Biochemist: Which surface of this cysteine proteinase inhibitor from Buddleja alternifolia does the 73-residue minibinder cover?

The target is MATEVISPIQGINKPYADTKDGEQKTEYGGITQIPDAQHDIHIIHLARWAVDDYNKETESSLKFKRVVSAKKQIVSGINYYIILEATDHAGHHKKTYEATVWEMNSRELLDFKELHHH

The starting binder is NEREKRRLIRILEANLREAKRNYKRRGYQLRQEKKFAKPSPKIERILKFKDRMLERPHRVILIQEATIEALKQ

This is the structural model for those sequences.
């Protein structure tokens, strides 16, 4: 059942409170915060991998700087929503991105987009 | 246990519906972007990348559908 690679069965077997609102939003399909994601070794590896994969696909040269925060969602596998900072190869401009990474027996970058803050 | 399995299937199906909605929204947004894009080699490369990025969630949706169907057996 459990493996070193994320499995959907292991992530779902935890008990959780049922909230009657026509759906079970507390654990049901919900996106939950990953505590201390900026120091989480697995999340950092996912973030670095996401930047590398984005660079390959777009012929870009973003330089990964750090994880800001991350959330996860139980699907078949796990979706990770990672907020990260990176700079371009020549730039001094640090920008914030959101990477959506699906992981099960394999890993896929589902989305990578720049977030705009002011 | 059968109750936990049915609950898992419902959770996965709800999340799959959300993933399909998000995929359709991204597809619509990309079609609008292509419609109004100025022709240039740079813009064409960006749009080609966005097309390739849409293939990934589509493939994952198919995997997730197959996984849910297998659980129902």
């Amino acid at each position: 059942m459990a493996t070193e690679v994320i499995s959907p069965i292991q992530g779902i077997n935890k008990p959780y409170a049922d909230t009657k609102d026509g759906e079970q939003k507390t654990e049901y399909g919900g996106i939950t915060q990953i505590p201390d994601a900026q120091h989480d070794i697995h999340i950092i590896h996912l973030a670095r991998w996401a930047v590398d994969d984005y660079n390959k696909e777009t012929e870009s040269s973003l330089k990964f700087k750090r994880v800001v925060s991350a959330k996860k969602q139980i699907v078949s596998g796990i979706n990770y929503y990672i907020i990260l900072e990176a700079t371009d190869h020549a730039g001094h401009h640090k920008k914030t991105y959101e990477a959506t990474v699906w992981e099960m027996n394999s890993r896929e970058l589902l989305d990578f987009k720049e977030l705009h803050h002011h | 246990n059968e109750r936990e399995k049915r609950r898992l299937i419902r959770i996965l199906e709800a999340n799959l519906r959300e993933a399909k909605r998000n995929y359709k929204r991204r597809g619509y947004q990309l079609r609008q972007e292509k419609k109004f894009a100025k022709p240039s080699p740079k813009i064409e490369r960006i749009l080609k990348f966005k097309d390739r990025m849409l293939e990934r969630p589509h493939r994952v949706i198919l995997i997730q559908e197959a996984t849910i169907e297998a659980l129902k057996q």

Structural biologist: The binder's first helix meets target loop residues Y28, G29 and V75. Its second lies across target strand residues W102 and E108 to D111, and a helical patch around E57. All structures and binding effects here are computed, not measured, and may be mistaken.

Biochemist: Would skipping the variant with L8F, I11M, E18P and V60E mean missing a better binder?

Structural biologist: In the first helix, L8 has no steady contact, I11 touches target Y28 and E18 hydrogen-bonds to target Q73. In the second, V60 rests against target W102, E108 and L110. No, predicted binding falls sharply, with no reliable pose. Proline may disrupt the helix, or glutamate may repel target E108.

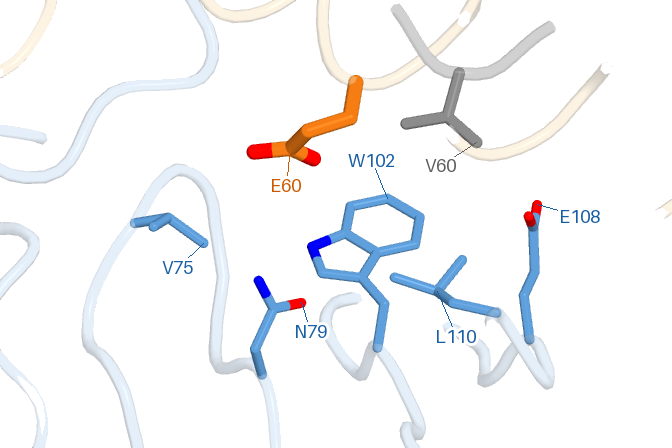
V60E beside target W102, E108 and L110, with the old side chain gray, the new one orange and target residues blue. In every panel, a dashed line is a polar contact in that particular model; a bond that most other predictions lack is treated as absent in the text.

Biochemist: Does N15L strengthen binding?

Structural biologist: N15, in the first helix, touches target G29 and hydrogen-bonds to the target's I74 backbone. Yes, predicted binding is much stronger, and this becomes the working design. Leucine nestles against target Y28, G29 and V75, and the pose shifts, bringing binder L8 and L12 onto Y28. Burying this hydrophobic patch probably outweighs the lost hydrogen bond.

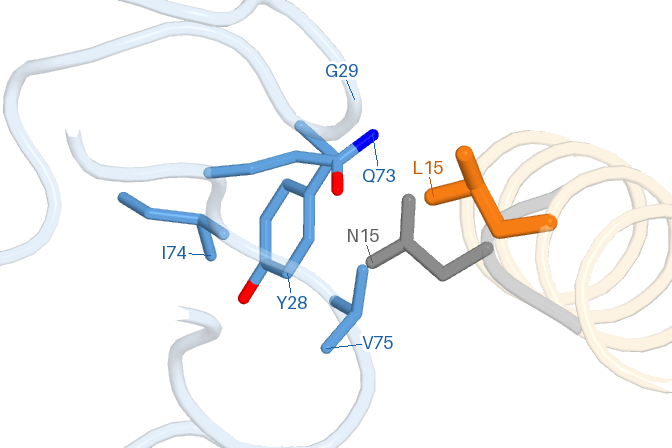
N15L with target Y28, G29, I74 and V75.

Biochemist: Does R52Y undermine what the working design does well?

Structural biologist: R52, in the second helix, holds target E57 through a salt bridge and a backbone hydrogen bond. Yes, modelled binding suffers badly. Tyrosine still touches E57 but makes neither bond, which may explain the loss in this setting.

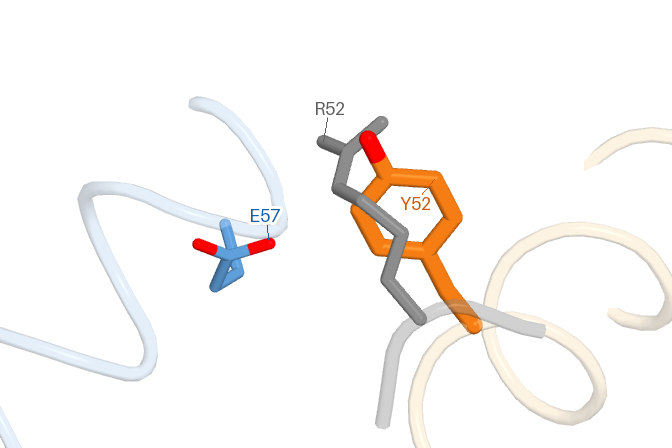
R52Y beside target E57.

Biochemist: Could R26Y, F49Y, M53V and L71F give a tighter hold?

Structural biologist: First-helix R26 bonds to target D111 and the L110 backbone. On the second helix, F49 touches target T58 and E59, M53 touches target E57 and L109, and L71 has no steady partner. No, the predicted hold is far looser. No dependable pose emerges to explain it, though losing R26's salt bridge could contribute.

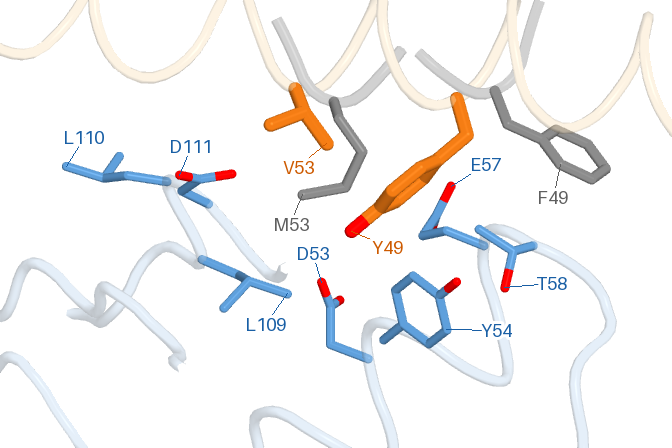
F49Y and M53V with target Y54, E57, T58 and L109.

Biochemist: Which binds more tightly, the V60W variant or the working design?

Structural biologist: V60 sits among target W102, E108 and L110. The working design does, by a wide predicted margin. The variant cannot be placed confidently, and tryptophan is probably too bulky here.

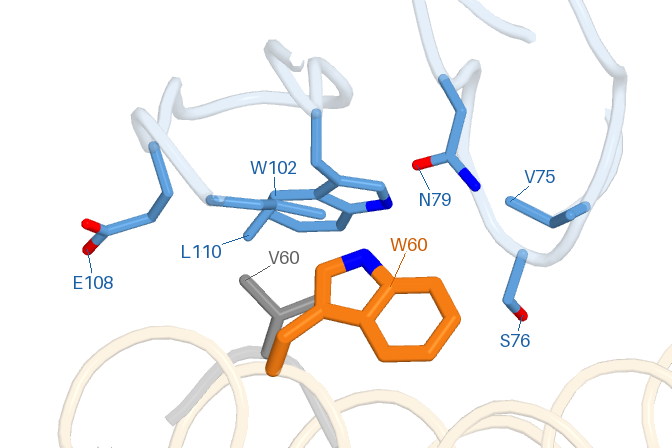
V60W overlaid on the earlier pose, near target W102, E108 and L110.

Biochemist: Is binding worse or better with L8F, F49Q, V60A and A70S?

Structural biologist: L8 touches target Y28, F49 meets target T58 and E59, and V60 fills its strand site. Second-helix A70 has no steady contact. Predicted binding is much worse. F8 still meets target Y28, Q49 hydrogen-bonds to the target's T58 backbone, S70 stays free, and A60 reaches only target W102. Reduced hydrophobic packing is plausible, but no edit is isolated.

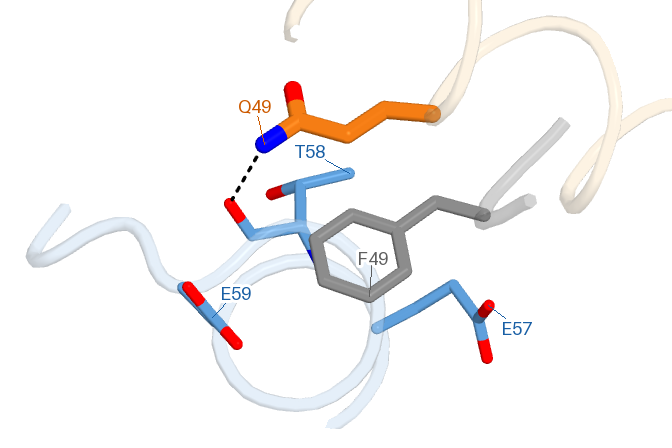
F49Q with target E57, T58 and E59.

Biochemist: If I leave R56Y off the panel, do I miss a better binder?

Structural biologist: R56, in the second helix, forms salt bridges with target D53, E57 and E108 and touches L109. No, expected binding declines steeply, and the pose becomes uncertain. That acidic cluster probably favors a positive charge.

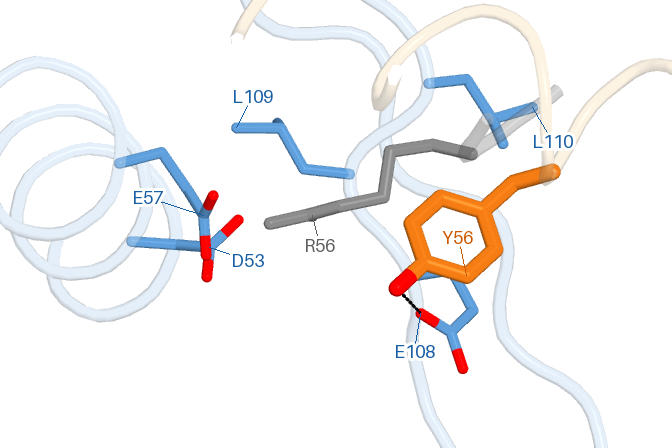
R56Y among target D53, E57, E108 and L109.

Biochemist: Does A70G make binding stronger?

Structural biologist: A70 has no lasting contact with the target. No, predicted binding stays about the same, so alanine remains. Glycine also finds no partner, which probably explains the tolerance, although some contacts rearrange elsewhere.

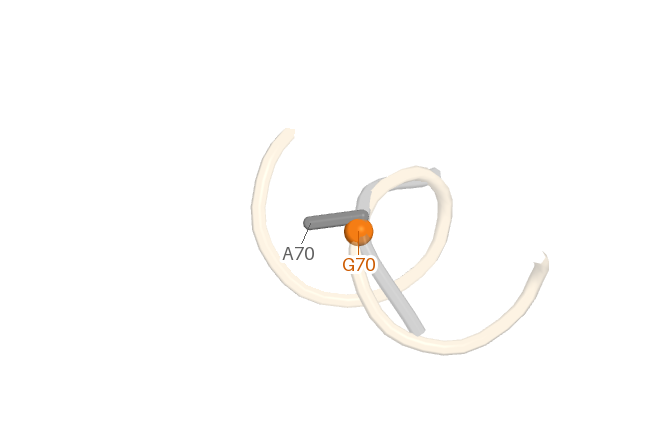
A70G with the old binder overlaid on the new pose and no target residue close enough to draw.

Biochemist: Do K5E, L15F, F49K and T67M undermine the working design?

Structural biologist: First-helix K5 has no steady partner, L15 meets target Y28, G29 and V75, and F49 meets target T58 and E59. Second-helix T67 grazes target S76 and M104. Yes, severely, by prediction, leaving no trustworthy pose. Crowding at binder position 15 or losing the ring at 49 might be responsible.

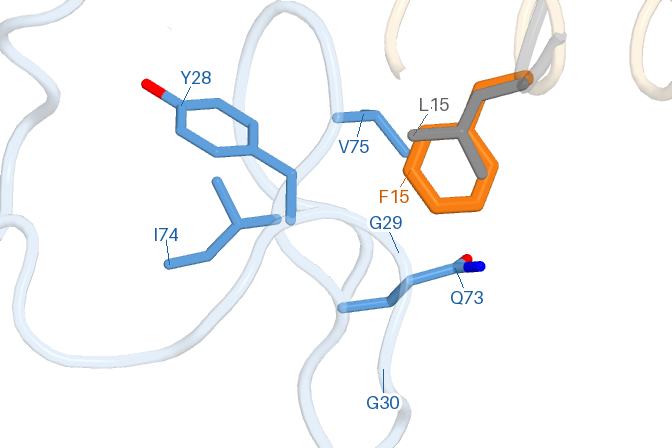
L15F overlaid on the earlier pose, near target Y28, G29 and V75.

Biochemist: Could I63T tighten the hold?

Structural biologist: I63, in the second helix, leans on target W102. No, the computed hold is much looser, with no settled pose. The smaller, more polar threonine probably covers that aromatic ring poorly.

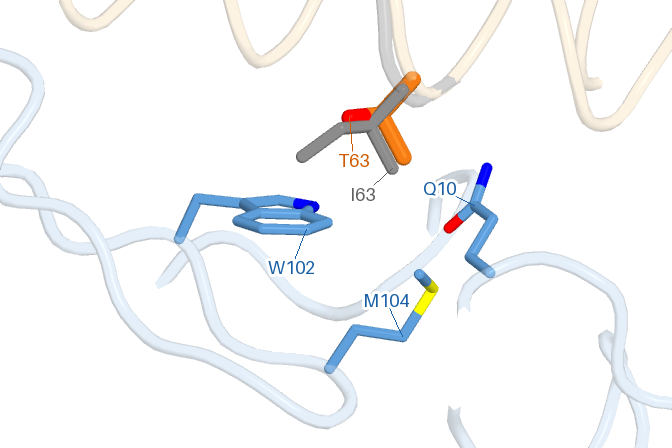
I63T overlaid on the earlier pose, near target W102 and M104.

Biochemist: Between R52D and the working design, which binds more tightly?

Structural biologist: R52 pairs with target E57. The working design is predicted to bind far more tightly. Aspartate puts a negative charge beside that glutamate, likely turning attraction into repulsion.

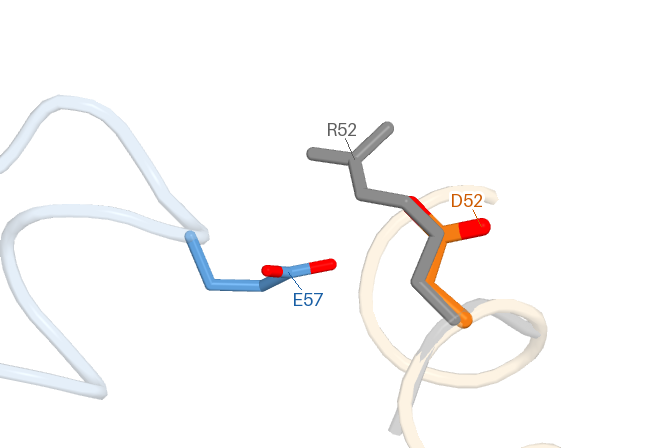
R52D beside target E57, with the old binder overlaid on the new pose.

Biochemist: Is binding better or worse with I11T, P57I, Q64N and A70G?

Structural biologist: I11 brushes target Y28. On the second helix, P57 touches target L110, Q64 contacts target S76 and hydrogen-bonds to its backbone, and A70 is free. Modelled binding is far worse. T11, I57 and G70 behave much like their predecessors, but N64 only skims target S76. The pose shifts, and binder L12 and L15 lose target V75. Asparagine may be too short, though the other edits could contribute.

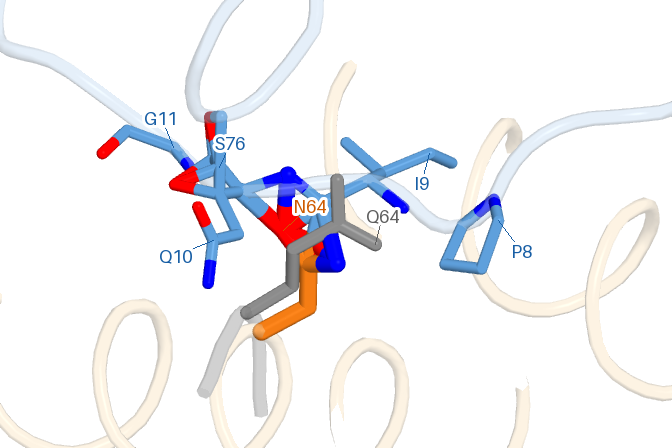
Q64N near target Q10 and S76, with the old binder overlaid on the new pose.

Biochemist: Would dropping V60F cost me a better binder?

Structural biologist: V60 still lies against target W102, E108 and L110. No, predicted binding is far weaker, with no convincing pose. As with tryptophan, the ring probably overfills a site suited to valine.

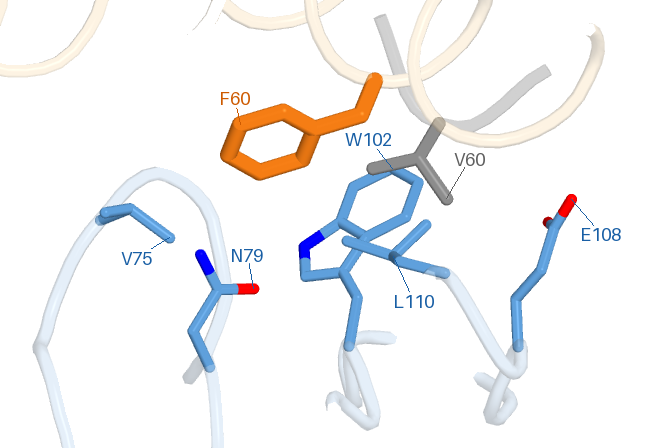
V60F with target W102, E108 and L110.

Biochemist: Do R52Y, M53L, P57F and A70R strengthen binding?

Structural biologist: R52 pairs with target E57, M53 touches target E57 and L109, P57 touches target L110, and A70 is free. Yes, predicted binding strengthens, and all four edits join N15L in the working design. Y52 hydrogen-bonds to target D53 and lies against it and E57. L53 spans target L109, L110 and D111, F57 meets target L110, and R70 has no steady partner. Binder F49 trades target E59 for Y54, E57 and F112, while binder R56 loses its bridge to E57.

Replacing proline may regularize the helix and improve packing, but no single edit can take the credit. R52Y alone is strongly disfavored, so its effect seems to depend on the accompanying edits.

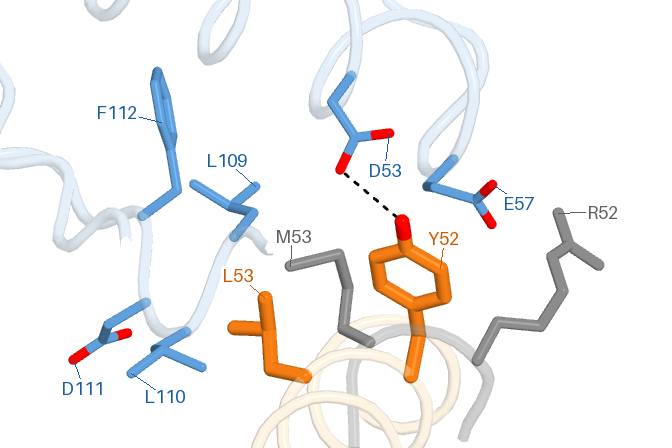
M53L and R52Y with target D53, E57, L109, L110 and D111.

Biochemist: Do R7N, L15Y, F49N and R56K undermine this working design?

Structural biologist: First-helix R7 has no steady contact, and L15 covers target Y28, G29 and V75. F49 sits among target Y54, E57, T58, L109 and F112, and R56 pairs with target E108. Yes, expected binding drops greatly. In a shifted pose, N7 grazes target P15, while Y15 leaves target Y28 and G29, touching Q73 and V75 and hydrogen-bonding to N79. N49 keeps only target T58, and K56 bridges target D53 and E108 and bonds to the L109 backbone. The new polar contacts apparently cannot replace the lost hydrophobic packing.

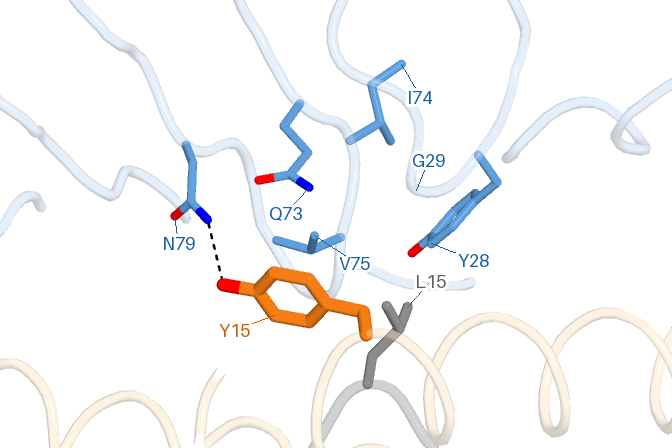
L15Y with target Y28, Q73, V75 and N79.

Biochemist: Could Q64Y give a tighter hold?

Structural biologist: Q64 rests on target S76 and hydrogen-bonds to its backbone. No, the predicted hold is much looser, and the pose is unresolved. Tyrosine may be too large and rigid to reproduce that bond.

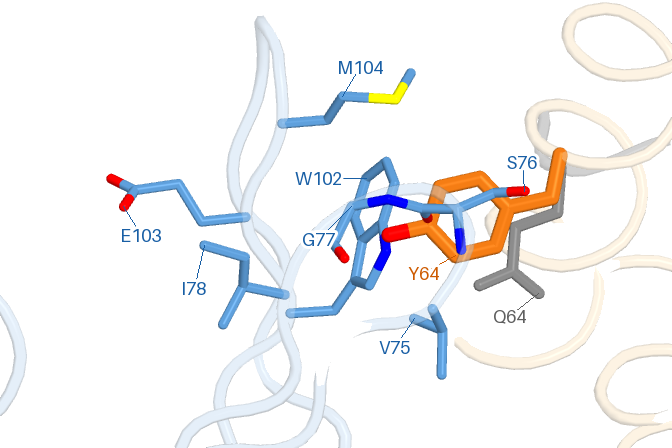
Q64Y overlaid on the earlier pose, near target V75, S76 and W102.

Biochemist: Which design is best overall?

Structural biologist: The one carrying N15L, R52Y, M53L, P57F and A70R. It is predicted to bind far better than the start, with a confidently modelled interface.

Its sequence is NEREKRRLIRILEALLREAKRNYKRRGYQLRQEKKFAKPSPKIERILKFKDYLLERFHRVILIQEATIERLKQ

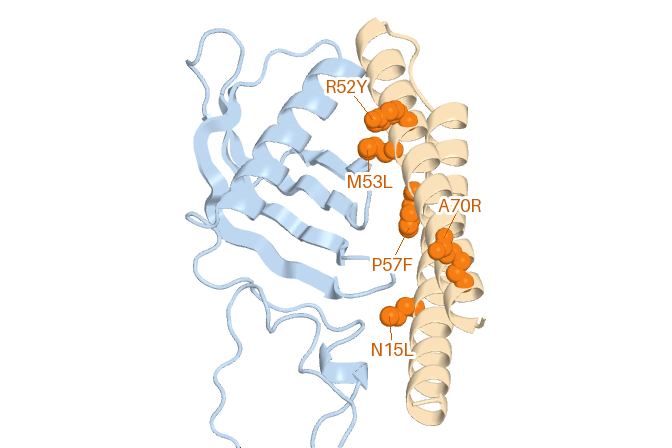
The final complex, with the target pale blue, the binder pale orange and side chains that differ from the start as orange spheres.

Biochemist: So what does this target want from a binder?

Structural biologist: The predictions favor leucine at binder position 15, joining L8 and L12 over the target's Y28 and V75 patch. On the second helix, they favor compact, hydrophobic V60 and I63 against target W102, positive R56 and R59 near target E108, and Q64 reaching the target's S76 backbone. Aromatic or aliphatic F49, Y52, L53 and F57 cover the target's helix and adjoining strand, though their support comes from combined edits. Binder R26 adds a hydrogen bond to the target's L110 backbone, while position 70 seems to matter little.

They argue against large rings at binder positions 60 and 64, threonine at 63, a negative charge at 52, and tyrosine at 56 or introduced on its own at 52.